Designing a minibinder against ribosomal silencing factor RsfS

How does a small helical protein hold on to a surface that is both oily and charged? The site on RsfS from Caldisericum exile mixes aromatic and aliphatic side chains with acids and bases. A binder must cover the nonpolar groups while leaving polar ones with partners, or with water. All structures and binding effects described here are computed predictions, not measurements.

Target sequence: MLLFWYNMSMKGKRLANFIVKVMEEKKGEDIKILDVKKLTIVTDYFVICTGNVSEHCDAISYEVEEKLKKKQITPISIDKGTDSSWIAMDYGSVIVHIMTEEKRKFYDLERIWEEVGPKITPKRKLKS

Starting binder, 64 residues: MSLEEKIKELLDKLAEMPEEQAMKELRKIFAGLEKDKEFAKFKEKIVKELEERMKKKKKKKKKQ

In silico complex, binder last:
Amino acid sequence: MLLFWYNMSMKGKRLANFIVKVMEEKKGEDIKILDVKKLTIVTDYFVICTGNVSEHCDAISYEVEEKLKKKQITPISIDKGTDSSWIAMDYGSVIVHIMTEEKRKFYDLERIWEEVGPKITPKRKLKS
Amino acid sequence: MSLEEKIKELLDKLAEMPEEQAMKELRKIFAGLEKDKEFAKFKEKIVKELEERMKKKKKKKKKQ
Repeated sequence: MLLFWYNMSMKGKRLANFIVKVMEEKKGEDIKILDVKKLTIVTDYFVICTGNVSEHCDAISYEVEEKLKKKQITPISIDKGTDSSWIAMDYGSVIVHIMTEEKRKFYDLERIWEEVGPKITPKRKLKS
Repeated sequence: MSLEEKIKELLDKLAEMPEEQAMKELRKIFAGLEKDKEFAKFKEKIVKELEERMKKKKKKKKKQ
């Protein structure tokens, strides 16, 4: 069945790139993919973008969810917190972070994971 | 700003929040990574550090 094969092929880098395209279409800013395969075996990529206000972050998250739902891909979890100024979406091989500029600058997840991650898993081999 | 200074700043800001909110934000830092055994251990350490900062803040408020 084509649905089964479609879902299996849409993960990892392909999934990350598709999410980036949706973020670009919704005018998400400063979109970045962080390859985390050498930091952990449980996920492959972070995809991070900035929304200009909480409502924009929510709109980006909604569109990502809707576009992936049409491809039969549903998130393991979505966490919008008390407001939508920082939304985390877990798609397994990709973790999505959508943040206002204030949240993005303060938490600086890219720096944290690039600098802290090797200290947590110092001998983890790269996936090939 | 050094990485150690950044982590201290994050923990201090999280300690200013209501405890339930702070734990939800901390969980988002580790979103999807708690399934990894080594990241789960690191999260436990950070949670304990946050809890100690929150206790220190509560004692300071009671004295005022």

Each round makes replacements in the binder and is compared with the working design, the best one so far.

Round 1. What happens when glutamate 52 goes to lysine, in the third helix? Prediction: affinity is much lower, and the binder cannot be placed reliably. Glu52 has no lasting contact with the target, so contacts do not explain the cost of reversing its charge. The starting design stays.

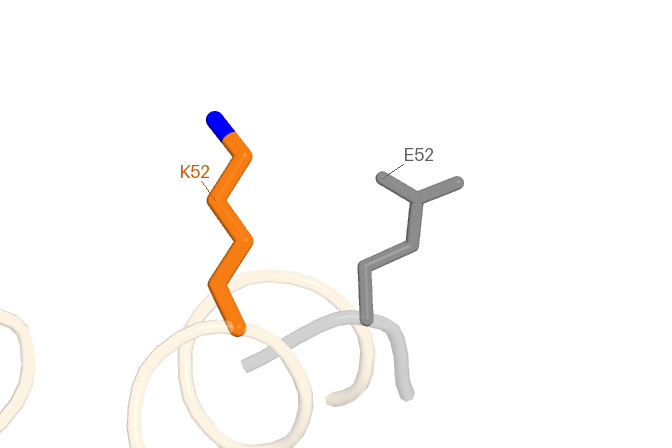
Glutamate 52 to lysine, overlaid on the earlier pose, with the old side chain gray, the new one orange and no target residue (blue in close-ups) near enough to draw. Here and below, any dashes link polar atoms that lie close in one sampled model; only those that persist from model to model count as bonds in the text.

Round 2. What about glutamate 25 to aspartate, in the second helix, with lysine 59 to alanine, in the third? Prediction: affinity is higher, and both are kept. Asp25 preserves the salt bridge to target Lys103, the hydrogen bond to Tyr107 and the packing on Trp86, and now also rests against Tyr107. Binder Glu9 gains a salt bridge to target Arg111. The shorter acid may fit more snugly, but Ala59, though away from the interface, could also contribute.

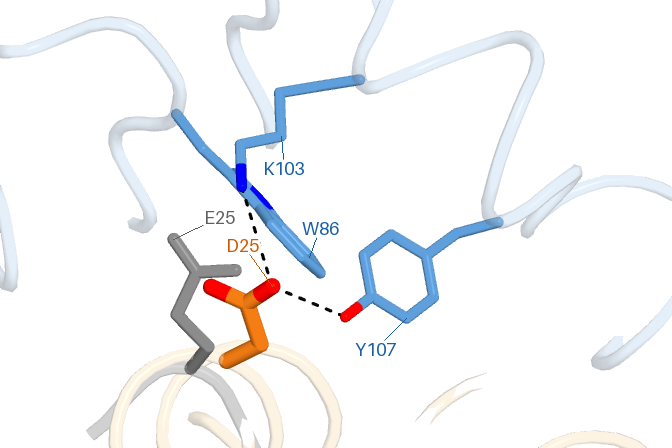
Glutamate 25 to aspartate, with target Trp86, Lys103 and Tyr107.

Round 3. How does lysine 13 to phenylalanine fare in the first helix? Prediction: affinity is lower, so Lys13 stays. The ring lies against target Phe106 and Tyr107 but cannot make lysine's hydrogen bond to the Phe106 backbone. The Glu9 salt bridge also disappears. The added packing apparently fails to repay these polar losses.

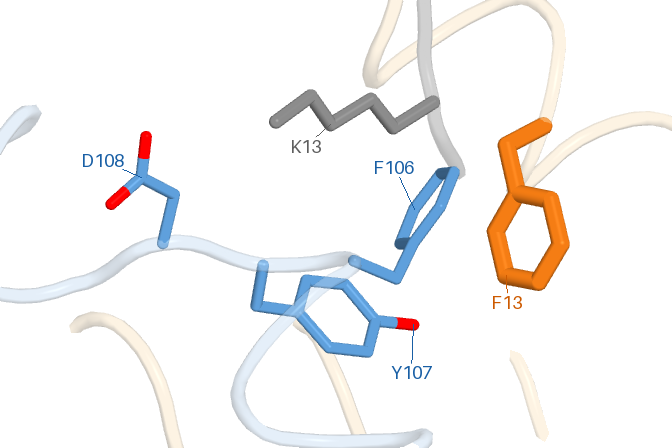
Lysine 13 to phenylalanine, with target Phe106, Tyr107 and Asp108.

Round 4. Suppose we take isoleucine 7 to glycine, leucine 14 to tyrosine and isoleucine 29 to alanine? Prediction: affinity is far lower, with no dependable pose, and all are dropped. In the working design, Leu14 touches target Tyr107, and Ile29 sits against Trp86, Tyr107 and Trp113. Alanine may leave a gap among those rings, while glycine may loosen the first helix.

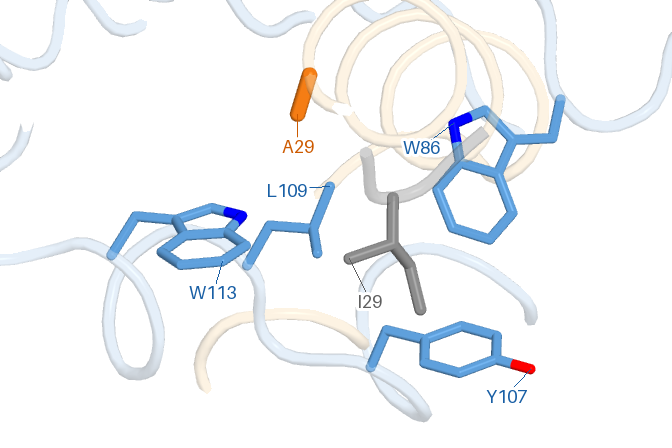
Isoleucine 29 to alanine, overlaid on the earlier pose, with target Trp86, Tyr107, Leu109 and Trp113.

Round 5. What follows from aspartate 25 to glutamate, alanine 31 to glycine and phenylalanine 42 to lysine? Prediction: much lower affinity and an uncertain placement, so none is kept. Glu25 is tolerated in the starting design, which points toward the other two. Ala31 only grazes the target and Phe42 makes no stable contact, so damage to the binder's own fold is one possibility.

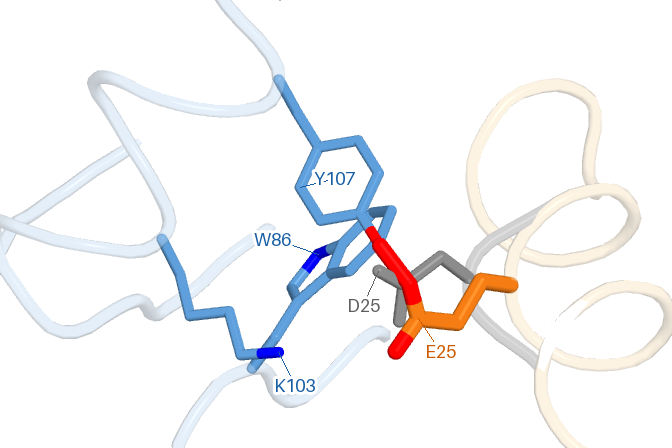
Aspartate 25 to glutamate, with target Trp86, Lys103 and Tyr107.

Round 6. What do leucine 3 to tyrosine, aspartate 25 to tryptophan and lysine 28 to tryptophan do together? Prediction: affinity is far lower, no trustworthy pose emerges, and the set is discarded. Leu3 merely brushes target Trp113, but Asp25 pairs with Lys103, and Lys28 hydrogen-bonds to the Trp86 backbone. Bulky rings plausibly crowd this polar arrangement.

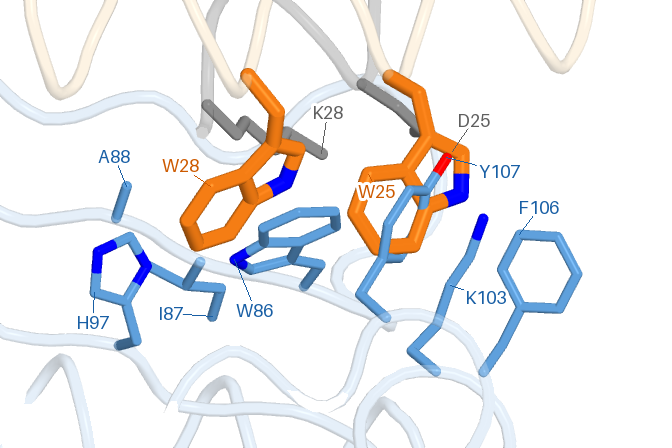
Lysine 28 and aspartate 25 to tryptophan, overlaid on the earlier pose, with target residues including Trp86, Lys103 and Tyr107.

Round 7. And aspartate 36 to phenylalanine, in the loop before the third helix, with phenylalanine 39 to tyrosine, within that helix? Prediction: affinity is much lower, and neither stays. Position 36 gives up its hydrogen bond to target Thr40 and touches Val36 instead. Tyr39 leaves target Leu39 and Thr40, hydrogen-bonding to the Trp113 backbone. The Asp25 salt bridge also breaks, suggesting that the whole binder shifts.

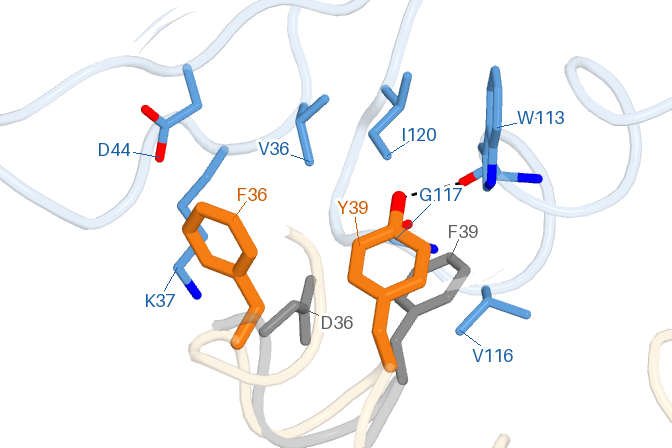
Phenylalanine 39 to tyrosine and aspartate 36 to phenylalanine, with the old binder overlaid on the new pose, near target Val36, Trp113 and Val116.

Round 8. How does the same loop take alanine 31 to glutamate and lysine 35 to tryptophan? Prediction: far lower affinity, with the pose in doubt, so both are dropped. Tryptophan cannot reproduce the salt bridge from Lys35 to target Asp90, and Glu31 brings negative charge toward an already acidic surface. Either could be responsible.

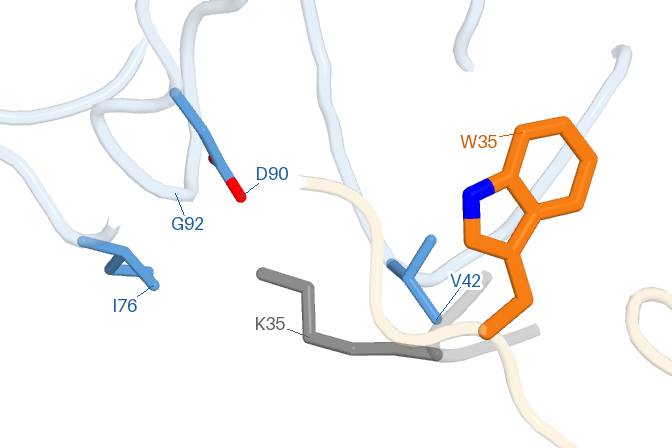
Lysine 35 to tryptophan, overlaid on the earlier pose, with target Val42, Ile76, Asp90 and Gly92.

Round 9. What comes of glutamate 34 to leucine with phenylalanine 39 to methionine? Prediction: affinity is much lower, and the working design stands. Loop position 34 stays clear of the target. Met39 reaches only target Ile120, whereas the ring covers Leu39, Thr40 and Trp113. Binder Ile29 and Leu33 also lose their packing on Trp113, so the ring may brace this whole cluster.

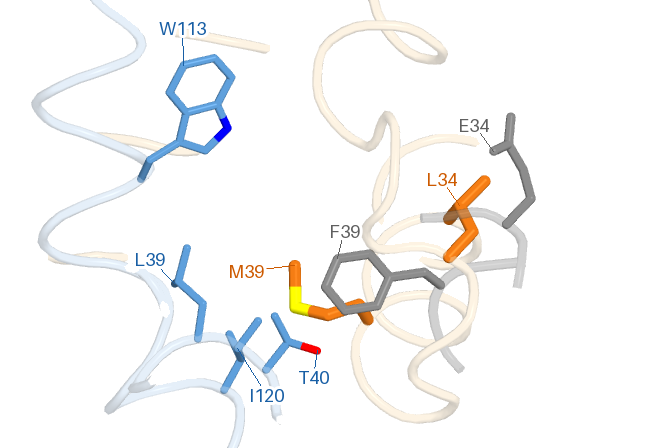
Phenylalanine 39 to methionine and glutamate 34 to leucine, with target Leu39, Thr40, Trp113 and Ile120.

Round 10. What about aspartate 25 to leucine alone? Prediction: affinity is far lower, so Asp25 remains. Leucine still meets target Trp86 and Tyr107, but the salt bridge and hydrogen bond vanish, and packing on Trp113 suffers too. With size roughly conserved, the result suggests that the carboxylate itself matters.

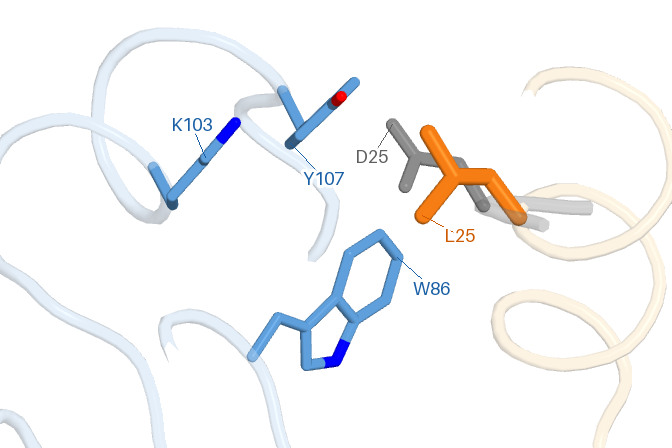
Aspartate 25 to leucine, with target Trp86, Lys103 and Tyr107.

Round 11. Does lysine 35 to arginine make a difference? Prediction: affinity is higher, and Arg35 joins the working design. It retains the salt bridge to target Asp90 and the packing on Val42, while adding hydrogen bonds to the Val42 and Gly92 backbones. Its broad guanidinium group can serve several acceptors at once, which probably explains the gain.

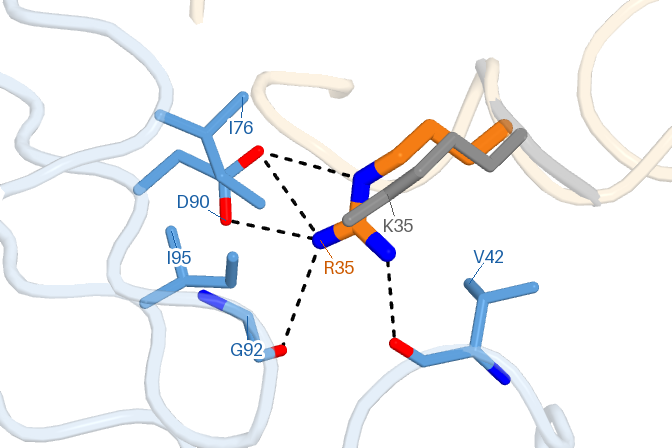
Lysine 35 to arginine, with target Val42, Ile76, Asp90, Gly92 and Ile95.

Round 12. What if we take arginine 35 to tyrosine and phenylalanine 39 to tyrosine? Prediction: lower affinity, and both are set aside. Tyr35 keeps only the packing on target Val42. Tyr39 hydrogen-bonds to the backbone of target Leu39 but loses Thr40. The vanished arginine network is a likely cause, though the two effects are not separated.

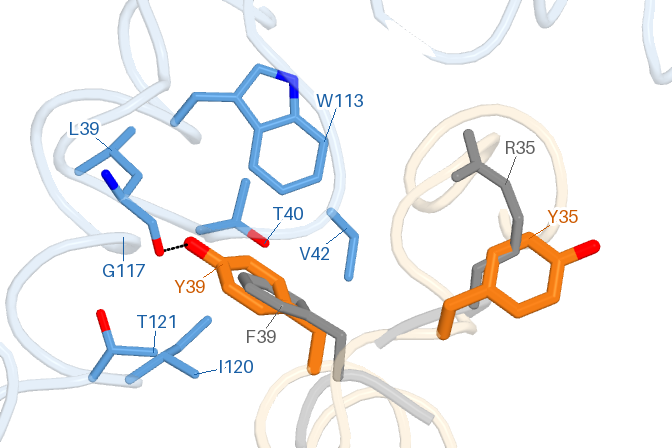
Phenylalanine 39 and arginine 35 to tyrosine, with target residues including Leu39, Thr40, Val42 and Trp113.

Round 13. Where do leucine 14 to methionine, lysine 24 to arginine and alanine 31 to lysine lead? Prediction: affinity is higher, and all three go forward. Met14 touches target Tyr107 as leucine does, and Arg24 has no lasting partner. Lys31 reaches much farther than alanine, hydrogen-bonding to target Ser77 and lying along Asp79, Ala88 and Ile95. It is the likeliest contributor, but is never tested alone.

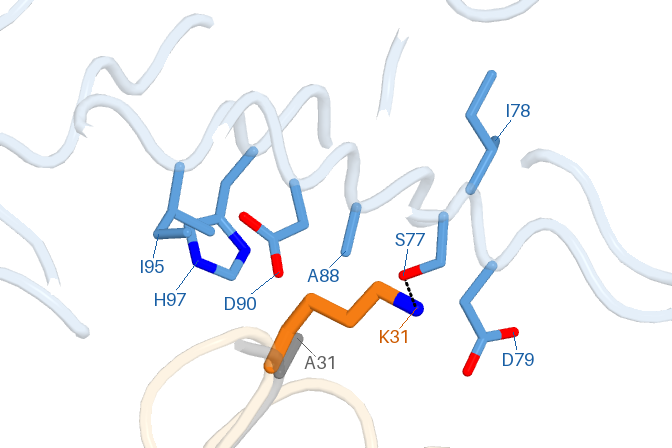
Alanine 31 to lysine, with target residues including Ser77, Asp79, Ala88 and Ile95.

Round 14. What about lysine 6 to arginine, in the first helix, with lysine 41 to glutamate, in the third? Prediction: affinity is about the same, so neither is adopted. Arg6 keeps lysine's hydrogen bond to the target Arg111 backbone and adds one to that of Ile112, while position 41 stays off the interface. An added hydrogen bond need not bring a net gain.

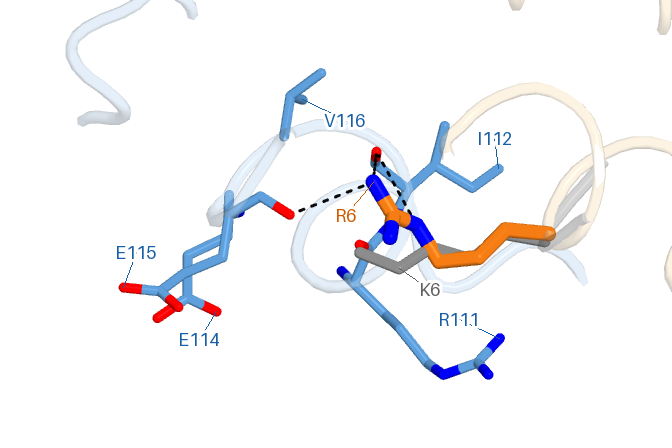
Lysine 6 to arginine, with target residues including Arg111 and Ile112.

Round 15. How do aspartate 25 to glutamate, isoleucine 29 to valine and phenylalanine 42 to leucine fare? Prediction: affinity is lower, and the set is dropped. Glu25 keeps the same partners, Val29 still meets the target's aromatic rings and adds Leu109, and Leu42 only skims target Ile120, where Phe42 now rests. Looser packing is possible, but the contacts identify no single cause.

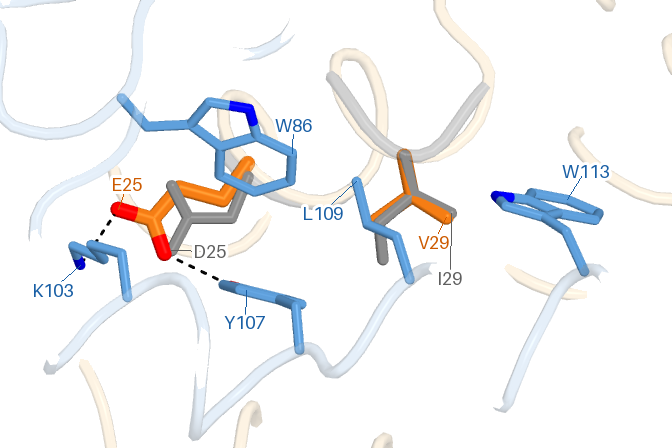
Isoleucine 29 to valine and aspartate 25 to glutamate, with target Trp86, Lys103, Tyr107, Leu109 and Trp113.

Round 16. What happens with leucine 10 to arginine, in the first helix, plus lysine 41 to glutamate? Prediction: affinity is essentially unchanged, and the working design stays. Arg10 keeps the packing on target Phe106 and Tyr107 and hydrogen-bonds to their backbones, while Glu41 remains clear of the target. Binder Lys6 and Lys31 lose some packing, so gains and losses may cancel.

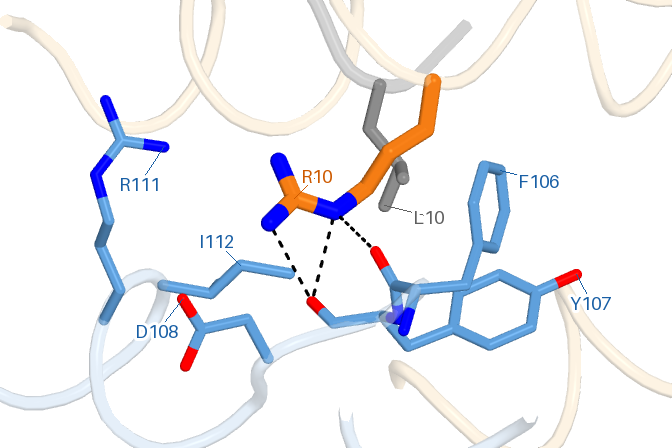
Leucine 10 to arginine, with target residues including Phe106, Tyr107 and Ile112.

The best design comes from round 13 and carries Met14, Arg24, Asp25, Lys31, Arg35 and Ala59. Its predicted affinity is far higher than that of the start, and its interface is modelled with confidence.

Final binder: MSLEEKIKELLDKMAEMPEEQAMRDLRKIFKGLERDKEFAKFKEKIVKELEERMKKKKAKKKKQ

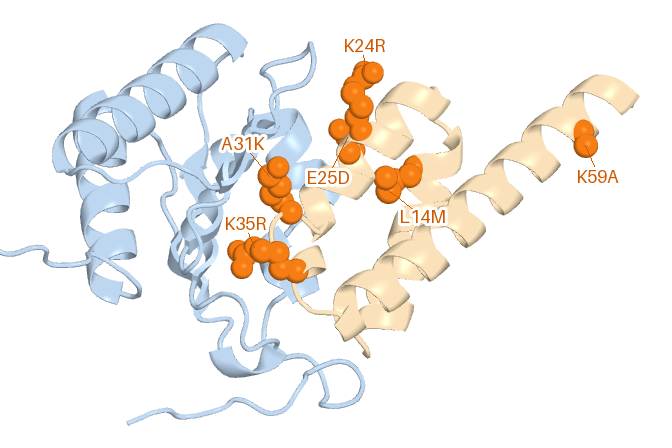
The final complex, with the target pale blue, the binder pale orange and side chains that differ from the start as orange spheres.

So what does this target want? The predictions favor a nonpolar center, with binder Ile29, Phe30, Leu33 and Phe39 around target Trp113, and Leu10 and Met14 against Tyr107. Around it they favor specific polar partners: an acid at 25 for target Lys103 and Tyr107, and arginine at 35 for Asp90 and the nearby backbone. Lys13 is preferred to phenylalanine. With less direct evidence, they also support Lys28 by target Trp86, Lys31 by Ser77 and Asp36 by Thr40.

They argue against removing the acid at 25 or putting aromatic rings in place of those polar side chains. Every variant that shrinks Ile29 or replaces Phe39 also has lower predicted affinity, though always with other replacements present. Even a position away from the interface, such as Glu52, cannot be assumed free to change.